Researcher: The target is a LysM domain-containing protein from a Phycisphaerae bacterium, or possibly one domain of it: MSKQFVIQSRTAGDDGQRLALGTRTEIVRALSKFNTMPEIDGGDILYGPGIKIELPPEEDVQQMLLQIVEEEIAWLPIVRLAKHFDWSVMDIDSGRELQP

The starting design is an 83-residue minibinder: SLKIYSDEKVKKKIEEIKERLEKLIKDGASEEEVEQLLDYTEAVYSHLTKAQKKKFKKVFAKVYKDLLKLYRAFFGDDDEDDQ

Structure prediction before any mutation:
């Protein structure tokens, strides 16, 4: 039973397109401070408290997939990440953005 | 394994988290105090085995619900004046 979200930058560029979230290296380093890190070096899936975040293959990360693994505890890290990084977190099914 | 907590140690850490949470709610909290408690709670949870997560599931769910409420009060959307 997994609920999925798309993580994107809240900041739009000059043409209205969203800016990149950062490089893969920057994102992995930043998320490790929130107990969200890969099981193996270079892994595409970062495991956190009740969540996992999947990185796309591109070096400049435009968006990431967040999946709820443990619903009872997942909302705190999701809200915390969204607020701390000022990320847009959008429910894939409804298209509604999470209000932290 | 290197960092497996005994169940008794898990219970003590949960009690510590609850006490700190209640103190922050009662006495008021700074942003830094809230973030430190959140960091600690997530670190404790990440060290639990699958069996421990299952065993302490309800207790942690309650803790996380209260922490989320506190976090939103400090960092969430503009508060409306709810009476």
């Amino acid at each position: 039973m997994s609920k999925q979200f798309v993580i994107q930058s809240r900041t739009a560029g000059d043409d209205g397109q969203r800016l990149a979230l950062g490089t893969r290296t920057e994102i992995v380093r930043a998320l490790s401070k929130f107990n969200t890190m890969p099981e193996i070096d270079g892994g595409d899936i970062l495991y956190g408290p009740g969540i996992k975040i999947e990185l796309p293959p591109e070096e400049d990360v435009q968006q990431m997939l967040l999946q709820i693994v443990e619903e009872e505890i997942a909302w705190l890290p999701i809200v915390r990440l969204a607020k701390h990084f000022d990320w847009s977190v959008m429910d894939i099914d409804s298209g509604r953005e999470l209000q932290p | 394994s290197l960092k497996i907590y005994s169940d008794e140690k898990v219970k003590k850490k949960i009690e510590e988290i609850k006490e700190r949470l209640e103190k922050l709610i009662k006495d008021g909290a700074s942003e830094e105090e809230v973030e430190q408690l959140l960091d600690y709670t997530e670190a404790v949870y990440s060290h639990l085995t699958k069996a421990q997560k299952k065993k302490f599931k309800k207790v942690f769910a309650k803790v996380y619900k209260d922490l989320l409420k506190l976090y939103r009060a400090f960092f969430g959307d503009d508060d409306e004046d709810d009476q």

Where do they meet?

Modeller: Mainly along a target helix bearing Ile73, Leu76, Val79, Arg80 and Lys83, with the loop residues Pro49, Glu70 and Glu72 nearby. The binder lays its helices 2 and 3 against this site. Every structure and outcome here is a computed prediction, with no measurement behind it.

Researcher: The first round makes D82F, in the binder's tail. What happens?

Modeller: It ranks about level with the starting design, which remains the baseline. Neither Asp82 nor the phenylalanine keeps a steady contact with the target, so the new ring apparently has nothing to settle against.

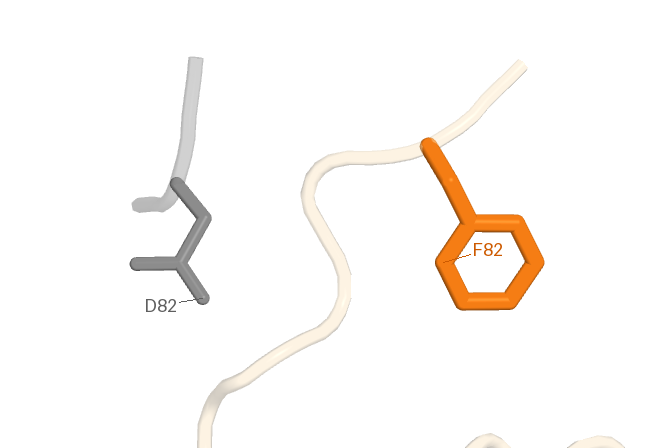
D82F, with the old binder laid onto the new pose and no target residue near enough to draw; close-ups show old side chains in gray, new ones in orange and target residues in blue. Throughout, dashed lines are the polar contacts of just the one model drawn; the text goes by what most predictions agree on, which may be fewer bonds.

Researcher: What about E42L, on helix 2?

Modeller: That is computed to be unfavorable. The binder's Glu42 rests against the target's Pro49 and forms a salt bridge with Arg80. Leucine cannot pair with a charge, which may be the cost, but the variant has no reliable placement on the target from which to read new contacts.

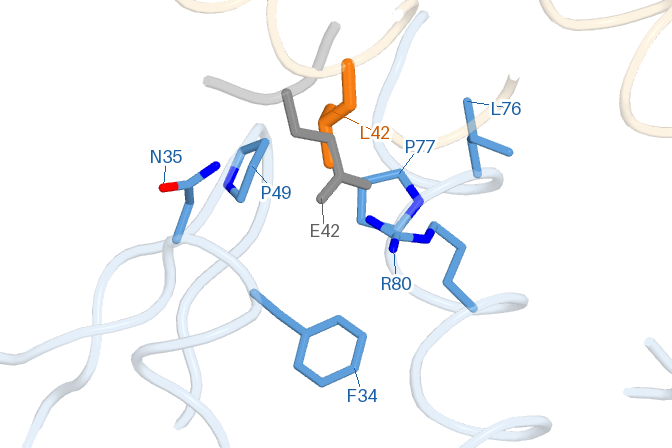
E42L with target residues Asn35, Pro49 and Arg80.

Researcher: And D39W, a turn earlier?

Modeller: It ranks lower than the baseline. The binder's Asp39 also pairs with the target's Arg80, and with tryptophan the arrangement of the complex becomes uncertain. Either the lost charge or the added bulk could be responsible.

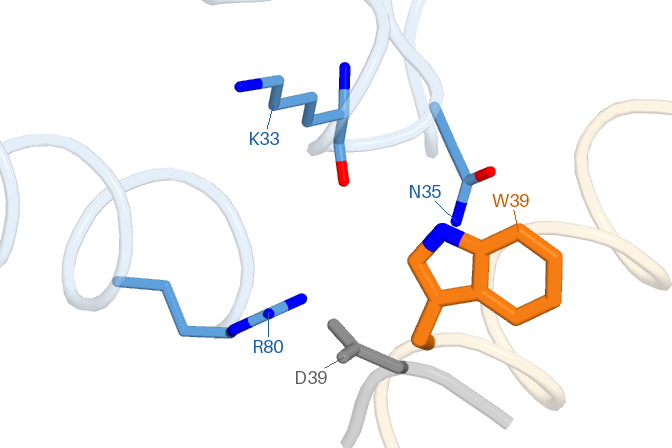
D39W with target residues Lys33, Asn35 and Arg80.

Researcher: On helix 3, how does Y71L fare?

Modeller: The edit is computed to be unfavorable. The binder's Tyr71 lies across the target's Leu76, Val79 and Arg80, while the leucine variant finds no dependable pose. A shorter, branched side chain probably cannot cover the same surface as a flat ring.

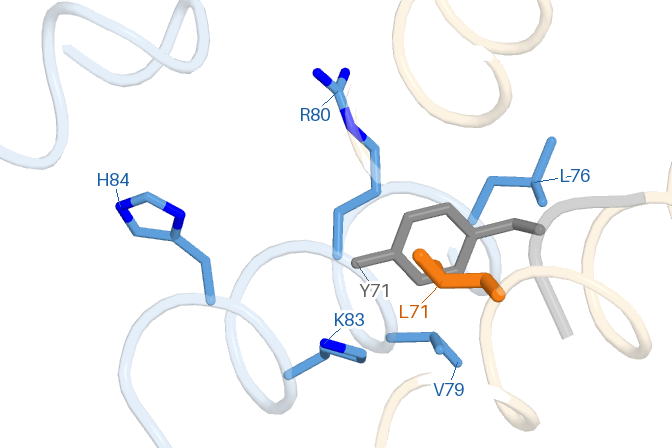
Y71L with target residues Leu76, Val79, Arg80 and Lys83.

Researcher: What does R72L do next door?

Modeller: The ranking is essentially unchanged, and the baseline stays. The binder's Arg72 only grazes the target's Val79, Gln99 and Pro100, so it may have little to lose. The variant's pose is uncertain, though, so leucine's contacts are unknown.

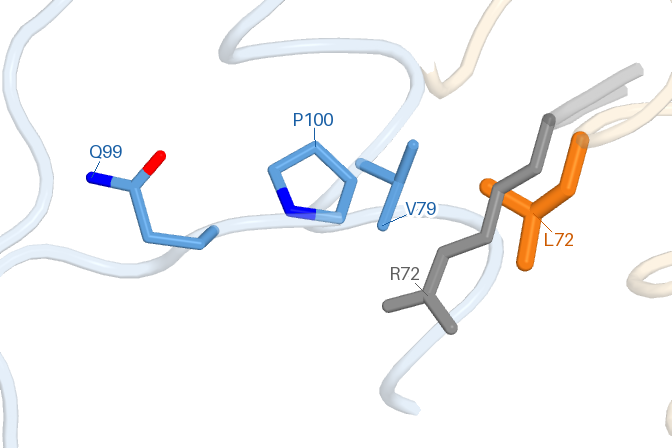
R72L with target residues Val79, Gln99 and Pro100.

Researcher: Back on helix 2, what comes of L38I?

Modeller: It ranks far higher and becomes the baseline. Like the leucine before it, the binder's Ile38 sits against the target's Leu76 and Arg80, so the contacts alone don't explain the gain. Isoleucine is equally hydrophobic but branches closer to the backbone, and that shape may fit the space more snugly.

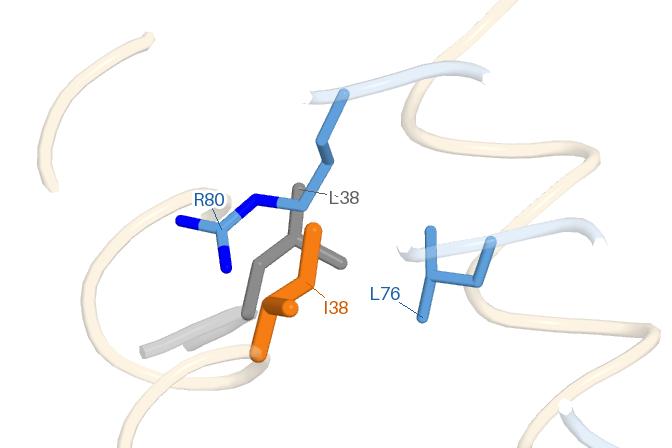
L38I with target residues Leu76 and Arg80.

Researcher: With Ile38 in place, how about L68W on helix 3?

Modeller: That is computed to be strongly unfavorable. Leucine and tryptophan both touch the target's Trp75, Leu76 and Val79, but the surroundings shift. The binder's Phe75 loses its backbone hydrogen bond to Lys83, and its Arg72 leaves Val79. New contacts, from binder Phe75 to Val79 and Pro100 and from binder Glu42 to Asn35, don't compensate. The large ring may push the helix out of position.

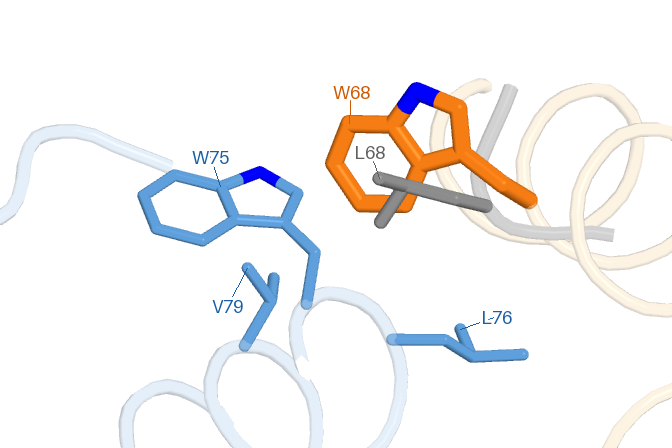
L68W with target residues Trp75, Leu76 and Val79.

Researcher: And L67K, just beside it?

Modeller: It ranks far lower. The binder's Leu67 makes a hydrophobic contact with the target's Leu76, and the lysine variant cannot be placed with confidence. Burying a charge is costly, so lysine could disturb the interface, the binder's own core, or both.

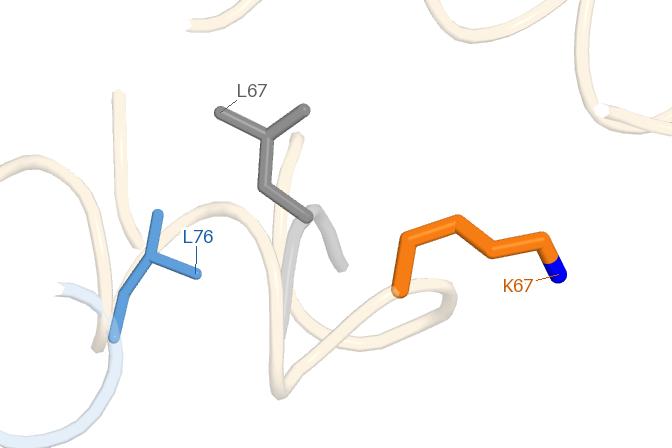
L67K, laid onto the earlier design's pose, with target residue Leu76.

Researcher: What happens with E35F, on helix 2?

Modeller: The design ranks far below the baseline. The binder's Glu35 forms a salt bridge with the target's Arg80, whereas phenylalanine makes no lasting contact. The edit removes a charge and adds a bulky ring without a partner, and this round alone cannot separate those effects.

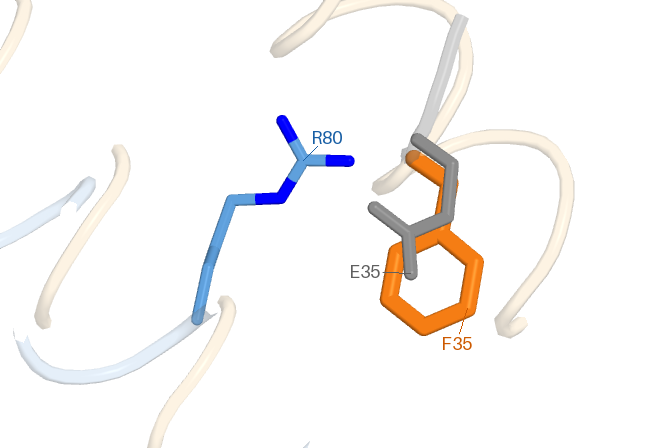
E35F with target residue Arg80.

Researcher: How does Y64F go, on helix 3?

Modeller: It is computed to be favorable and joins Ile38 in the baseline. The binder's Tyr64 touches the target's Ile73 and Leu76, and Phe64 keeps those and adds Pro49. Without the hydroxyl, the ring probably suits this nonpolar patch better. The gain comes even though the binder's Lys57 loses its contact and salt bridge with the target's Glu72.

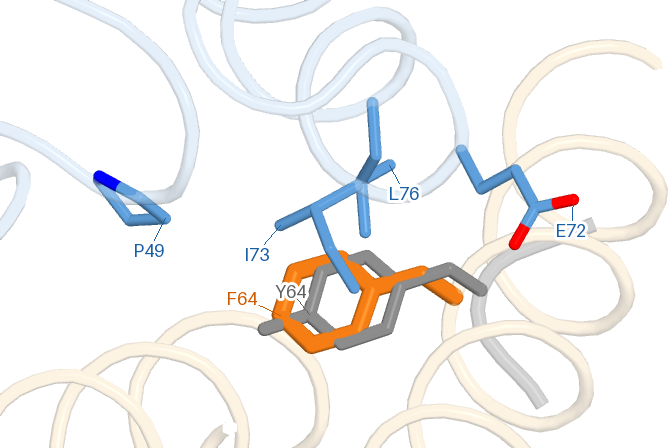
Y64F with target residues Pro49, Ile73 and Leu76.

Researcher: What about E42Y on that baseline?

Modeller: This ranks much lower. The binder's Glu42 now touches the target's Asn35 and Pro49 and pairs with Arg80. Tyrosine reaches Pro49, Ile73, Leu76 and Pro77 and hydrogen bonds to the Ile73 backbone, while the binder's Lys57 regains Glu72. Yet the salt bridge to Arg80 is gone. As leucine also fares poorly here, that charge pair seems worth more than broader packing.

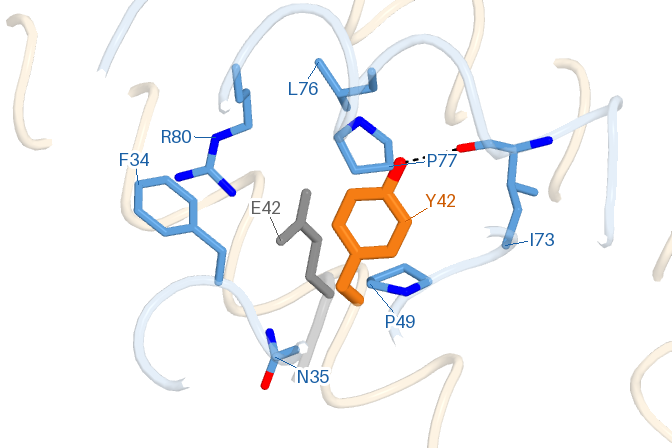
E42Y with target residues Pro49, Ile73, Leu76, Pro77 and Arg80.

Researcher: And Y71A?

Modeller: It is computed to be highly unfavorable. The binder's Tyr71 covers the target's Val79 and Arg80 in this baseline, and alanine holds on to neither. The binder's Leu68 loses Trp75, and its Phe75 exchanges the backbone hydrogen bond to Lys83 for packing against Val79 and Lys83. Together with Y71L, this suggests that the position needs a large ring.

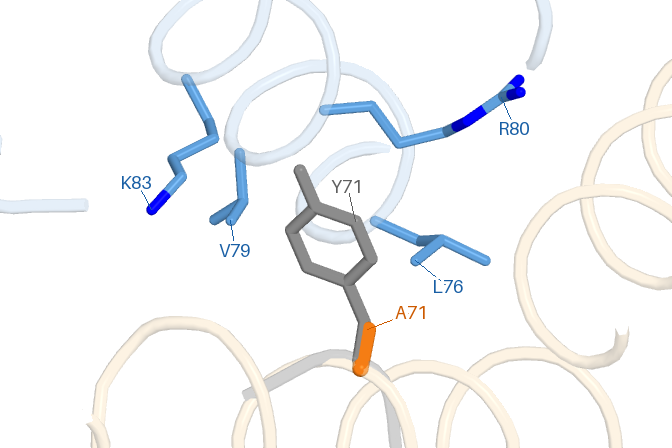
Y71A with target residues Leu76, Val79, Arg80 and Lys83.

Researcher: Where does F64D land?

Modeller: It ranks far lower. Of the target's Pro49, Ile73 and Leu76, which the binder's Phe64 touches, aspartate keeps only Ile73. The binder's Leu68 slips off Trp75 and its Phe75 loses the hydrogen bond to Lys83, although Phe75 now leans on that lysine and binder Lys57 touches Glu72. From phenylalanine to tyrosine to aspartate, greater polarity appears to suit this patch less, and aspartate is much smaller too.

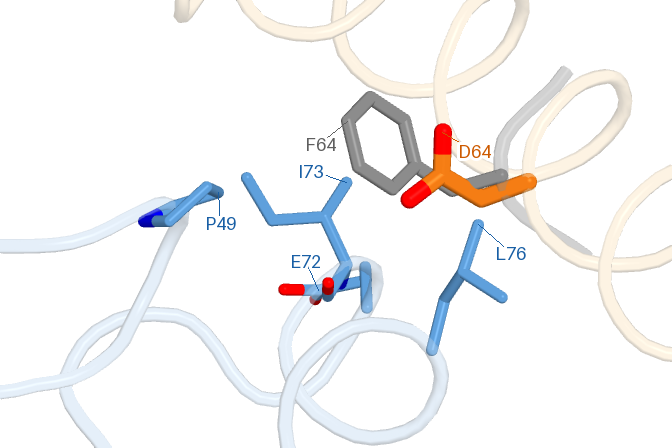
F64D with target residues Pro49, Ile73 and Leu76.

Researcher: What is the result of E35V?

Modeller: It is computed to be roughly neutral, so the baseline keeps Glu35. Valine gives up the salt bridge and only brushes the target's Arg80, while the binder's Phe75 gains a contact with Lys83. This salt bridge therefore looks dispensable, and the trouble with E35F more likely lies in the ring itself.

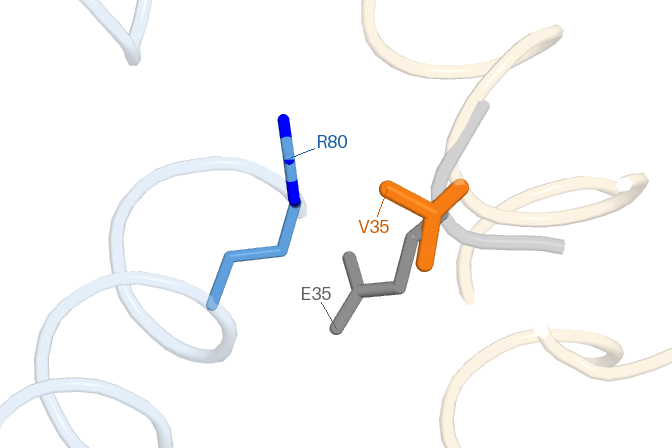
E35V with target residue Arg80.

Researcher: How about E42D, which keeps the charge?

Modeller: That is computed to be very unfavorable. The binder's Asp42 still touches the target's Pro49 and hydrogen bonds to Asn35, but it has no salt bridge with Arg80. A new hydrogen bond from binder Ser46 to Asn35 and a restored Lys57 pairing with target Glu72 don't make up for it. Aspartate is one carbon shorter than glutamate, so reach seems to matter along with charge.

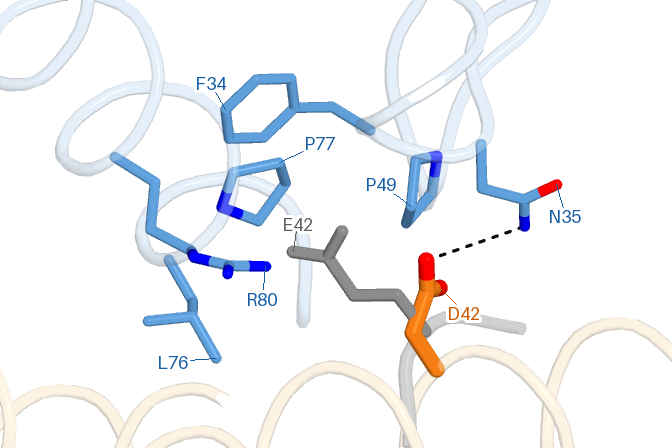
E42D with target residues Asn35, Pro49 and Arg80.

Researcher: What does D79S do in the binder's tail?

Modeller: The ranking hardly moves, and the edit isn't kept. Neither aspartate nor serine engages the target consistently, so, as at position 82, there seems to be no interaction to gain or lose.

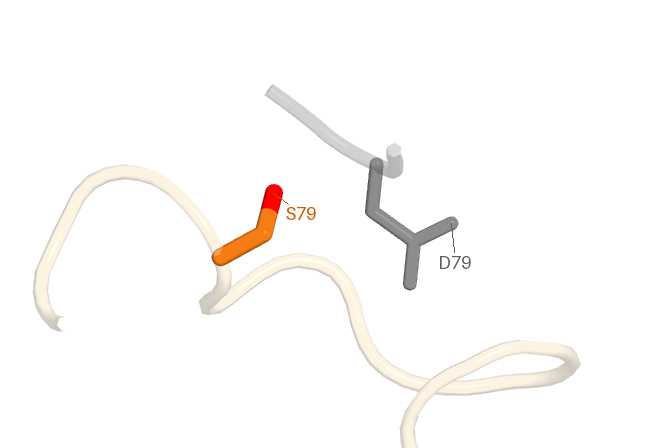
D79S, with the old binder laid onto the new pose and no target residue near enough to draw.

Researcher: And L68I, on helix 3?

Modeller: It ranks lower than the baseline. Isoleucine meets the same target residues as leucine, Trp75, Leu76 and Val79, so the contacts offer no explanation. With tryptophan also unfavorable, the spot may be particular about shape. The same swap that helps at position 38 hurts here.

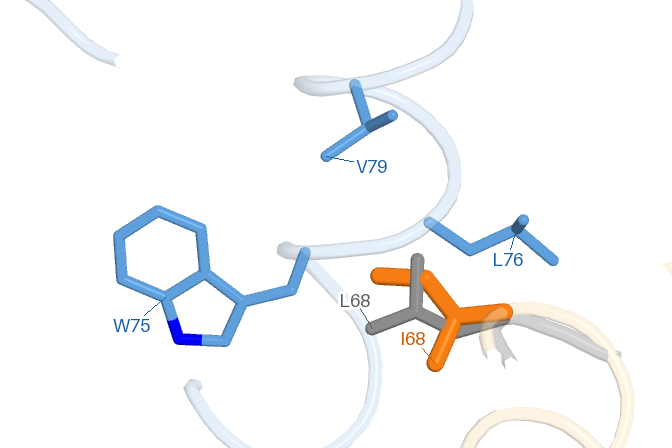
L68I with target residues Trp75, Leu76 and Val79.

Researcher: What comes of S46N, on helix 2?

Modeller: It ranks higher and is carried forward. The binder's Ser46 only skims the target's Asn35 and Pro49. Asparagine hydrogen bonds to the Asn35 backbone and rests against Pro49, so its longer polar side chain appears to close a gap at the edge of the site.

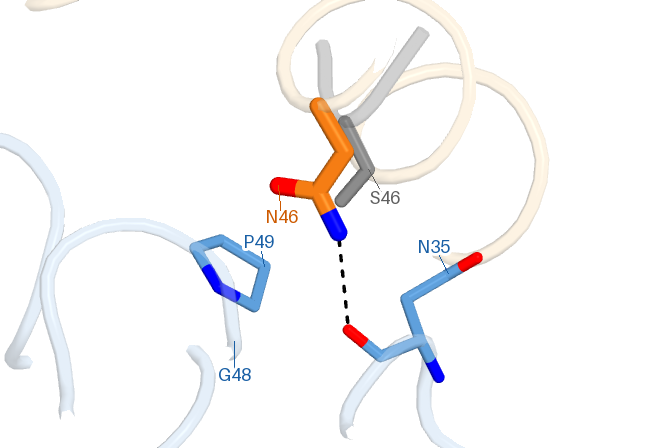
S46N with target residues Asn35, Gly48 and Pro49.

Researcher: Which design is best overall?

Modeller: The one combining L38I, Y64F and S46N, which ranks far higher than the start and has a confidently predicted interface: SLKIYSDEKVKKKIEEIKERLEKLIKDGASEEEVEQLIDYTEAVYNHLTKAQKKKFKKVFAKVFKDLLKLYRAFFGDDDEDDQ

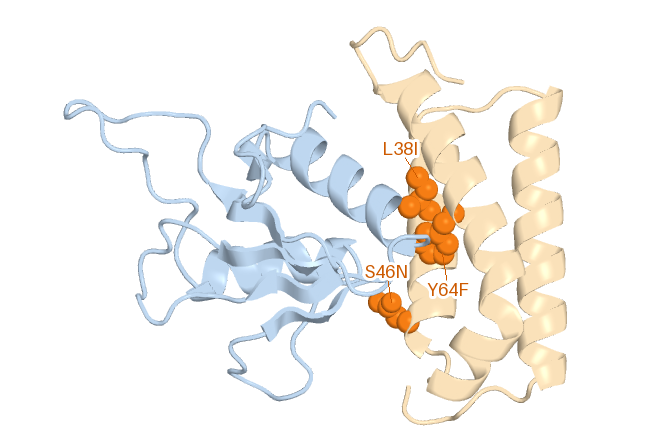
The final complex, with the target in pale blue, the binder in pale orange and side chains that differ from the start as orange spheres.

Researcher: So what does this target want from a binder?

Modeller: The predictions favor closely fitted hydrophobic side chains around the target's Leu76. On the binder, that means isoleucine at 38, phenylalanine at 64, leucines at 67 and 68, and tyrosine at 71 to cover Val79 and Arg80. They also favor acidic partners for the target's Arg80, especially glutamate at binder position 42 and probably aspartate at 39, while position 35 tolerates valine. At the rim, asparagine at 46 reaches the target's Asn35 backbone. The binder's Tyr45 also hydrogen bonds to Glu70 and its Phe75 backbone to Lys83, though neither position is tested by an edit.

The predictions disfavor charges at binder positions 64 and 67, bulky rings at 35, 39 and 68, isoleucine at 68, smaller side chains at 71, and every replacement tried for Glu42. Edits at 72, 79 and 82 make little difference. Shape and reach appear to count for more than simply touching more of the target.